# Design review: a minibinder for a Bacillota nucleotidyltransferase domain protein

The target is a polymerase beta nucleotidyltransferase domain-containing protein from Bacillota, possibly just one domain of it.

Target sequence: MDQVLMQIKEIAARYPLDKIILFGSRARGDYQETSDYDLAVFGEDISVGRKSQFALEVEEIRTLHKIDIIWVDDRVNEKLKANITREGVVIYESVRPKA

The binder is a helical, 94-residue minibinder.

Starting sequence: SSPLDAVDDSEEYRAANEIFARELARAMKPKGVDEERARRILRVLREQFAGASDEEFIEAVSEVGSELFGASPGEAREFAEIALAFRNQVRAIQ

Folding the sequences together gives this model.
């Protein structure tokens, strides 16, 4: 288990997120040791403040890697959505009721 | 949020980041925020709220202060005002 991804999942469980999809080189399997983590984060009801808290906790993970967070909503462009769909791996998915 | 951009590599950005990180660390020292942590906090908050109005920024970042750091209402406002000043200084660089 990737230690960075494990910590992301532990943090995510404390926030009202719907799911997190890893995409980019690490999802494709063609990454180098120094490659970024690219995360697509989904959450309809999460406030801007809670998004910021999540981002700050992720930044505190002790790693040399850059962890890029993209909050996916209707404004995300189609090229990015296509990349996430084509190569994304779900690393976290909430079990709580949405409604 | 915006990705980190070329401004984050400038001497002006780094100088502003250090100045405001020192202010934030002073204000939040009882909450375990040293200067290194404050530099990261300011960077993340500027990135996450790059498009927010000043009012939206203050409200959301005050919430971060109270929820994540246990800041009192006055401390949370000071936290948010320091972070806003940093963002506004960085905007002036561009």

The target's site runs along a helix bearing Val48, Gly49, Arg50, Lys51, Ser52, Gln53, Ala55, Leu56, Glu59 and Glu60. It also takes in strand residues Ile67 and Asp68 and loop residues Asp36, Ser47, Lys66 and Arg75.

All structures and outcomes here are computed predictions, untested by experiment. Substitutions always refer to the binder, and each variant is built on and compared with the working design, meaning the best so far. Initially that is the starting sequence, which cannot be placed reliably on the target.

## 1. p.Leu45Ser

Binder Leu45 lies in helix 3, with no contacts yet assignable. Incorporating p.Leu45Ser is predicted to reduce affinity. The placement remains uncertain, so contacts cannot explain the loss, though a small polar residue may support the binder's fold less well than leucine.

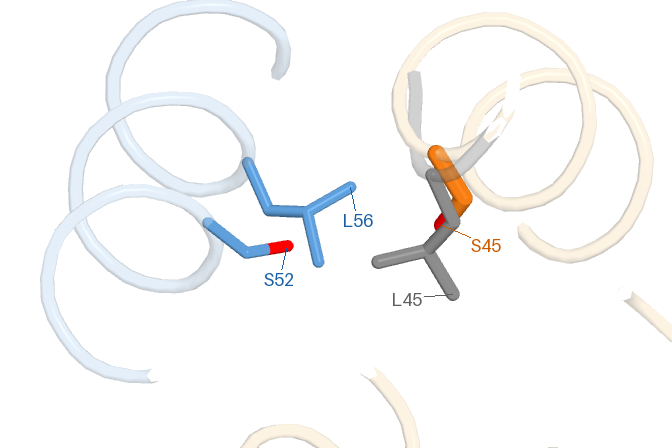
Binder p.Leu45Ser with target Ser52 and Leu56, showing the old side chain in gray, the new one in orange and target residues in blue. Throughout, dashed lines are the polar contacts of just the one model drawn; only those that persist from model to model count as bonds in the text.

## 2. p.Asp5Thr

Binder Asp5, in helix 1, likewise has no known partners at this stage. The p.Asp5Thr variant shows essentially unchanged predicted binding and is set aside. Threonine removes a negative charge but makes no consistent contact with the target.

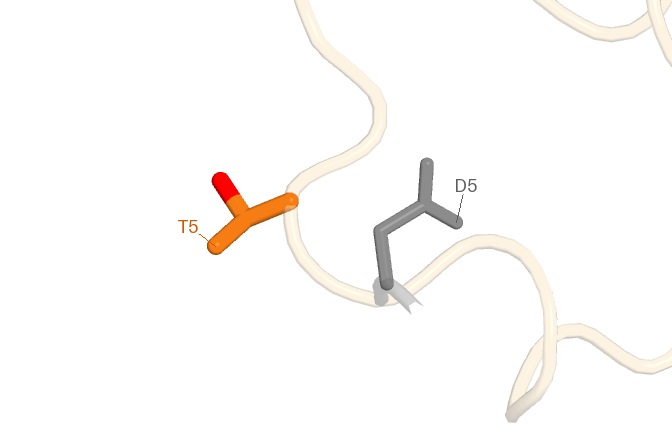
Binder p.Asp5Thr, with the old binder overlaid on the new pose and no target residue near enough to draw.

## 3. p.Asp8Glu

This substitution lengthens binder Asp8, another helix 1 acid with undefined contacts. Basically, p.Asp8Glu leaves predicted binding about where it was. Glu8 forms a salt bridge with target Lys66, but this brings no evident advantage, and the starting sequence remains the working design.

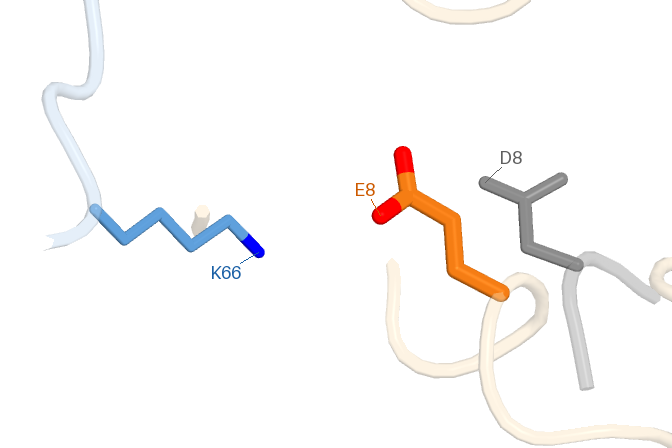
Binder p.Asp8Glu beside target Lys66.

## 4. p.Glu47Arg

Here the charge is reversed at binder Glu47 in helix 3, whose contacts are also unresolved. Swap in p.Glu47Arg and the design ends up a far stronger predicted binder. Arg47 forms a salt bridge with target Glu59 in a complex that is now well defined. A long, positive side chain probably suits this acidic patch, where glutamate would be repelled. This variant becomes the working design.

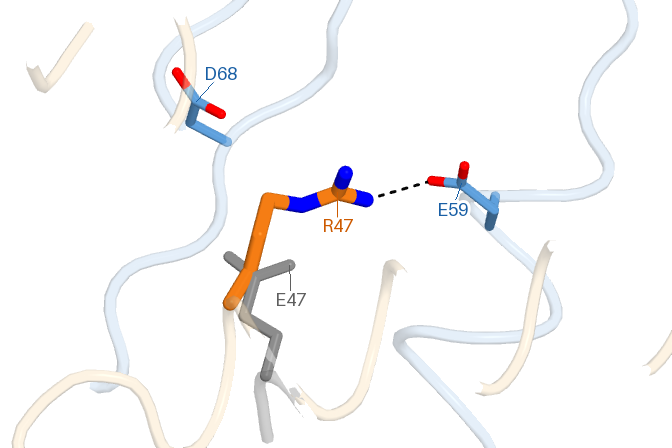
Binder p.Glu47Arg with target Glu59 and Asp68.

## 5. p.Leu45Arg

In the working design, binder Leu45 only grazes target Ser52. Incorporating p.Leu45Arg is expected to reduce affinity sharply, and the complex loses its defined arrangement. Since both serine and arginine fare poorly here, leucine's hydrophobic bulk may serve mainly to hold helix 3 in place within the binder.

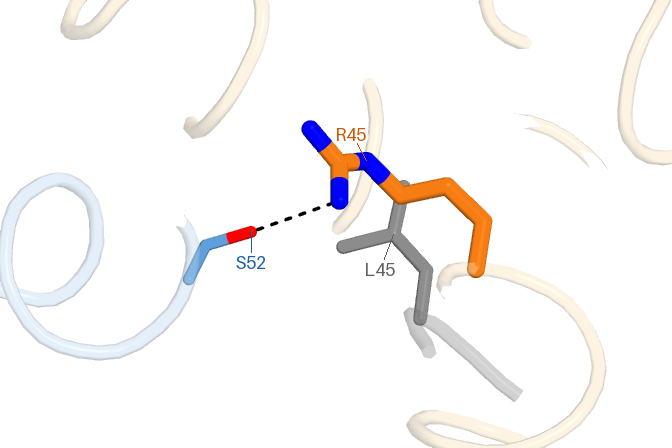
Binder p.Leu45Arg beside target Ser52.

## 6. p.Asp9Tyr/p.Glu67Asp

Binder Asp9, in helix 1, forms a salt bridge with target Lys66. Binder Glu67, in helix 4, rests against target Gly49 and hydrogen-bonds to its backbone and to target Ser47. The p.Asp9Tyr/p.Glu67Asp variant shows reduced predicted binding.

Tyr9 merely brushes target Lys66, while the shorter Asp67 keeps its contacts with target Gly49 but no longer reaches Ser47. Binder Asp5 also loses a backbone hydrogen bond to target Lys66, though it escapes the like charge of target Asp68. The lost polar bonds plausibly explain the decline, but the substitutions cannot be judged separately.

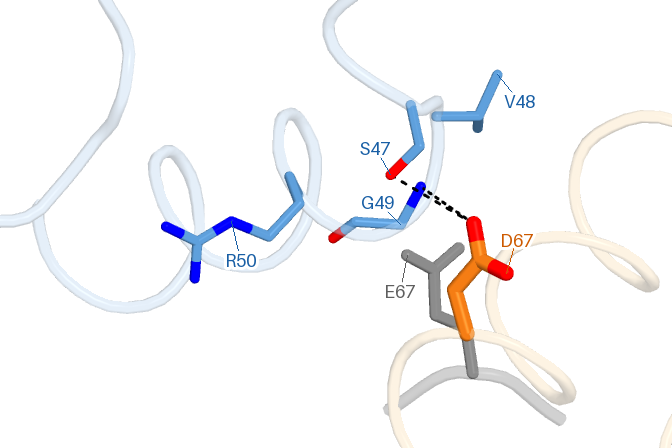
Binder p.Glu67Asp with target Ser47, Val48, Gly49 and Arg50.

## 7. p.Leu68Tyr

Binder Leu68, in helix 4, lies against target Gly49, Ser52 and Gln53. In the model, p.Leu68Tyr pushes binding downward.

Tyr68 sits farther along the target helix, on Gln53 and Leu56. Binder Arg47 gains a salt bridge to target Asp68, but binder Asp5, Arg40 and Gln48 lose interactions with target Lys66, Glu60 and Ser52, respectively. The ring may be too large for leucine's place, shifting the whole interface.

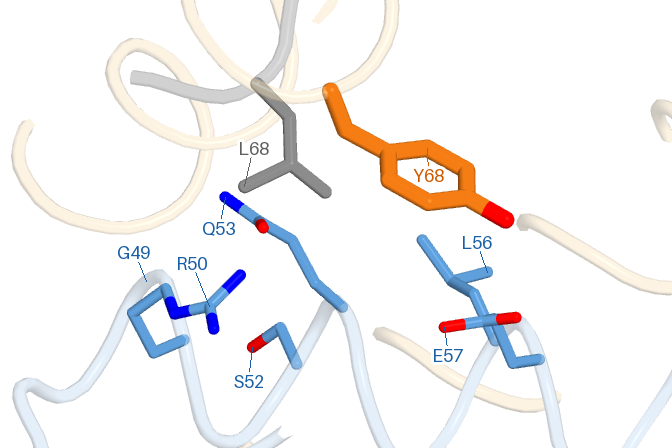
Binder p.Leu68Tyr among target residues including Gly49, Ser52, Gln53 and Leu56.

## 8. p.Asp5Thr/p.Asp8Glu

Binder Asp5 leans on target Lys66 and makes a backbone hydrogen bond to it, while lying near the like charges of target Asp36 and Asp68. Binder Asp8 has only marginal contact with that lysine. Swap in p.Asp5Thr/p.Asp8Glu and predicted binding ends up stronger, so both substitutions are carried forward.

Thr5 keeps the backbone bond without the repulsion, and Glu8 still only skims target Lys66. Charge relief is the likeliest reason, although neither substitution is isolated in this background. Each was roughly neutral in the starting sequence, so the benefit may require the pair, or the placement that comes with binder Arg47.

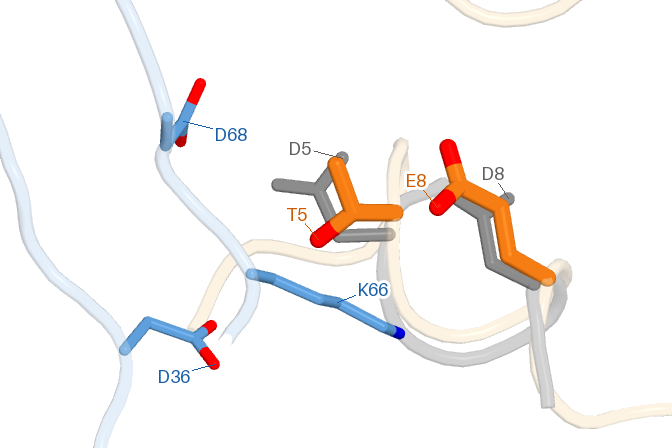
Binder p.Asp5Thr/p.Asp8Glu with target Asp36, Lys66 and Asp68.

## 9. p.Thr5Asp/p.Ala71Leu

Binder Thr5 has its backbone bond to target Lys66, while Ala71, in a binder loop, has no persistent target contact. Incorporating p.Thr5Asp/p.Ala71Leu is predicted to lower affinity. Asp5 lacks the bond and returns a negative charge to the vicinity of target Asp68, and Leu71 finds no regular partner. This suggests that position 5 is responsible, without proving it.

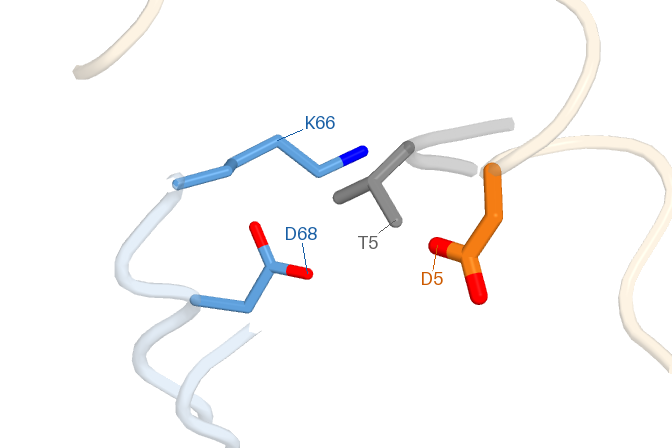
Binder p.Thr5Asp with target Lys66 and Asp68, the old binder overlaid on the new pose.

## 10. p.Ser1Lys

Ser1, at the binder's N terminus, sits against target Asp36 and makes a backbone hydrogen bond to it. The p.Ser1Lys variant shows weaker modelled binding. Lys1 retains only a glancing contact with that aspartate and forms no salt bridge. A compact residue may fit here better than a long, flexible one, even one of complementary charge.

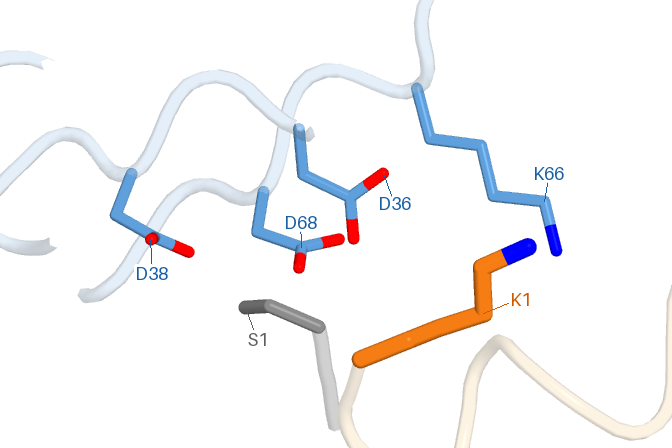
Binder p.Ser1Lys with target Asp36, Asp38, Lys66 and Asp68.

## 11. p.Arg47Ser/p.Phe49Tyr

In binder helix 3, Arg47 pairs with target Glu59 and Phe49 presses against target Val48. Together, p.Arg47Ser/p.Phe49Tyr push predicted binding steeply downward.

Ser47 of the binder has no lasting target contact, and binder Thr5, Arg40 and Gln48 lose interactions with target Lys66, Glu60 and Ser52, respectively. Tyr49 stays on target Val48 and adds a hydrogen bond to target Ser52, while binder Gln48 now meets target Ala55. These gains apparently cannot replace the salt bridge, a reading consistent with variant 4, though the tyrosine may also contribute to the loss.

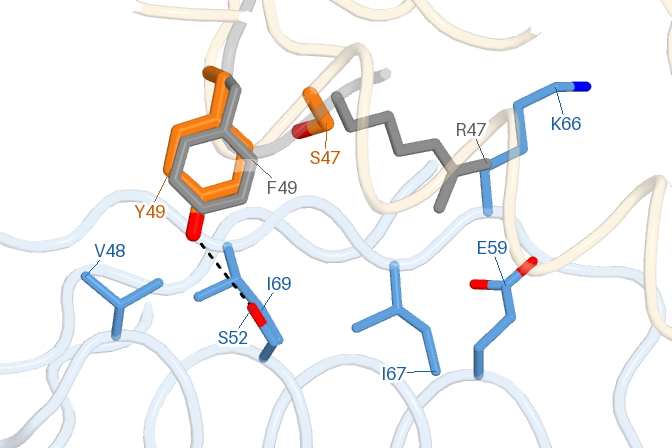
Binder p.Arg47Ser/p.Phe49Tyr with target residues including Val48, Ser52, Glu59 and Ile67.

## 12. p.Ala60Leu/p.Ala71Leu

Binder Ala60, in helix 4, just reaches target Val48, and binder Ala71 has no regular partner on the target. Swap in p.Ala60Leu/p.Ala71Leu and the result is a stronger predicted binder, which becomes the working design.

The contacts do not explain the gain, since Leu60 still only grazes target Val48 and Leu71 remains unengaged. The leucines might improve the binder's internal packing. Leu71 also appears in the weaker variant 9, and neither leucine is tried alone.

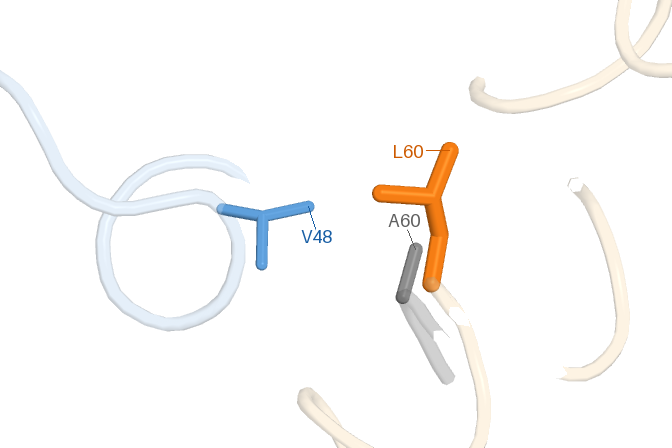
Binder p.Ala60Leu beside target Val48.

## 13. p.Thr5Arg/p.Gln48Asp

Binder Thr5 retains its backbone bond to target Lys66, and binder Gln48, in helix 3, both touches and hydrogen-bonds to target Ser52. Incorporating p.Thr5Arg/p.Gln48Asp is expected to cut affinity greatly. No dependable arrangement of the complex emerges. Aspartate may be too short to preserve glutamine's bond, and arginine may be repelled by target Lys66, but either explanation is conjecture.

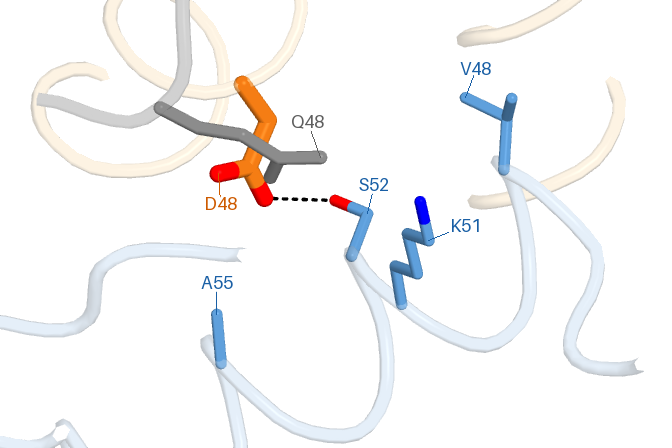
Binder p.Gln48Asp with target Val48, Lys51, Ser52 and Ala55.

## 14. p.Ser1Asp/p.Val44Arg

Binder Ser1 now has only slight contact with target Asp36, while binder Val44, in helix 3, nestles among target Ala55, Leu56 and Glu59. The p.Ser1Asp/p.Val44Arg variant shows greatly reduced computed binding, and its position on the target becomes uncertain. Arginine probably overfills valine's largely nonpolar spot, despite the nearby glutamate. An acid near target Asp36 could add to the penalty.

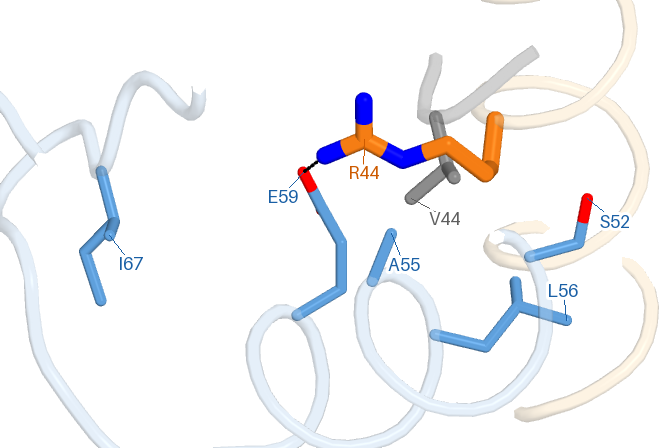
Binder p.Val44Arg with target Ser52, Ala55, Leu56, Glu59 and Ile67.

## 15. p.Phe20Tyr/p.Arg37Gln

Binder Phe20, in helix 2, makes no sustained target contact, and binder Arg37, in helix 3, skims target Glu60. Basically, p.Phe20Tyr/p.Arg37Gln moves predicted binding neither way, and the working design stands. Neither new residue engages the target consistently, suggesting that both positions are peripheral to binding.

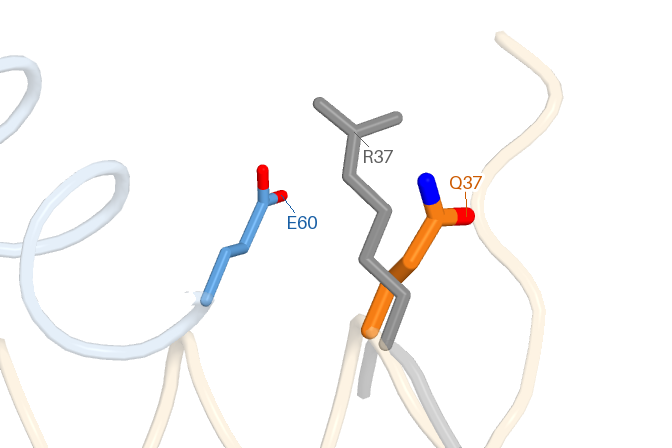
Binder p.Arg37Gln beside target Glu60.

## 16. p.Ser1Lys

This substitution recurs on the binder carrying Leu60 and Leu71, where Ser1 lightly touches target Asp36. Swap in p.Ser1Lys and the design ends up a weaker predicted binder. Lys1 now lies near target Lys66, so repulsion may add to the poor fit inferred for variant 10.

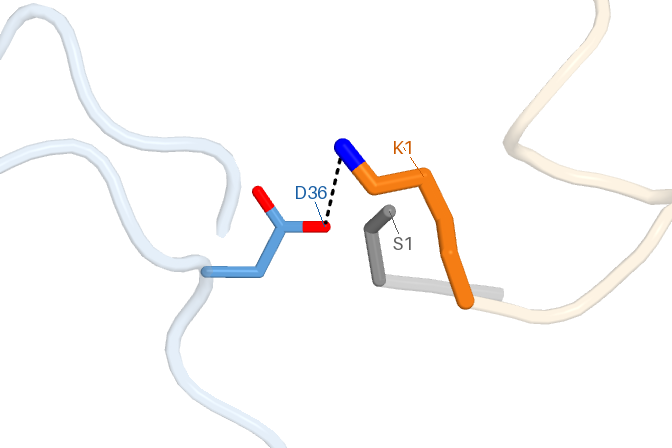
Binder p.Ser1Lys beside target Asp36.

## 17. p.Val64His

Binder Val64, in helix 4, sits against target Val48 and Ser52. Incorporating p.Val64His is predicted to reduce affinity severely, and the binder can no longer be placed with confidence. The larger, more polar ring probably does not fit where these helices meet.

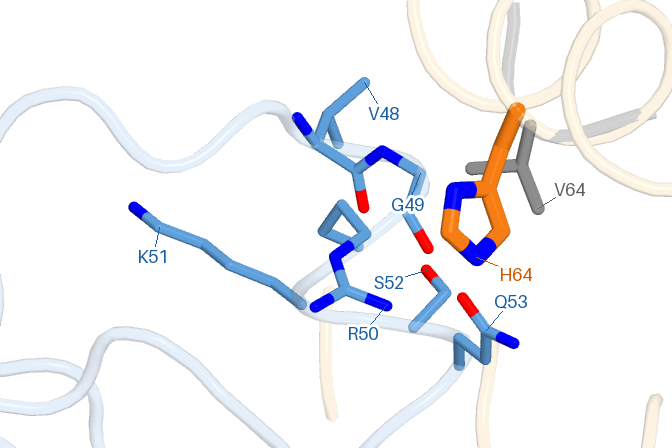
Binder p.Val64His overlaid on the working design's pose, with target residues Val48 through Gln53.

## The resulting design and what the target favors

The best design overall is variant 12, which carries p.Asp5Thr/p.Asp8Glu/p.Glu47Arg/p.Ala60Leu/p.Ala71Leu. It is predicted to bind far better than the starting sequence, with a confidently modelled interface.

Final sequence: SSPLTAVEDSEEYRAANEIFARELARAMKPKGVDEERARRILRVLRRQFAGASDEEFIELVSEVGSELFGLSPGEAREFAEIALAFRNQVRAIQ

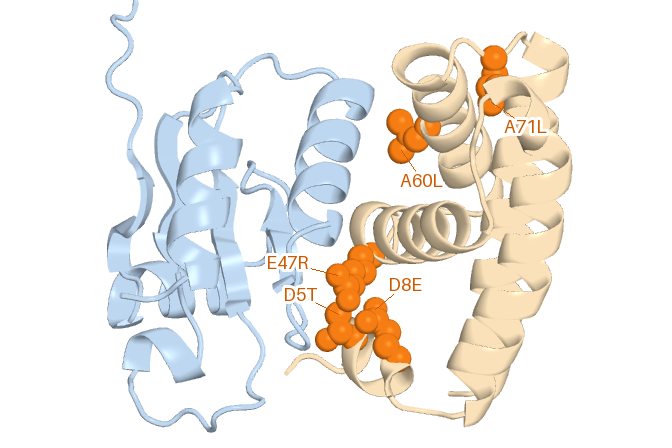
The whole final complex, with the target in pale blue, the binder in pale orange and side chains that differ from the start as orange spheres.

The predictions favor positive charge on binder helix 3 facing target Glu59. Binder Arg47 has the clearest support, forming a salt bridge there and a hydrogen bond to the backbone of target Ile67. Binder Arg43 also pairs with target Glu59, and binder Arg40 lies against target Glu59 and Glu60, though neither is varied. Also untested are the contacts of binder Ile41 with target Leu56, binder Glu63 with target Val48, and binder Glu56 with target Arg75.

Against the target helix, the models favor modest aliphatic side chains, namely binder Val44, Val64 and Leu68, with Leu45 probably supporting the fold. Binder Leu60 and Leu71 are favored as a pair, for unclear reasons. The preferred polar contacts, inferred from combined substitutions, link binder Gln48 to target Ser52, binder Glu67 to target Ser47 and Gly49, and binder Asp9 and a neutral Thr5 to target Lys66.

On the binder, the predictions argue against bulkier residues at 64, 68 and probably 44, serine or arginine at 45, and lysine at 1. They also suggest avoiding an acid at 5 or 47, and any shortening of the side chains at 47, 48 and 67 that leaves their target partners out of reach.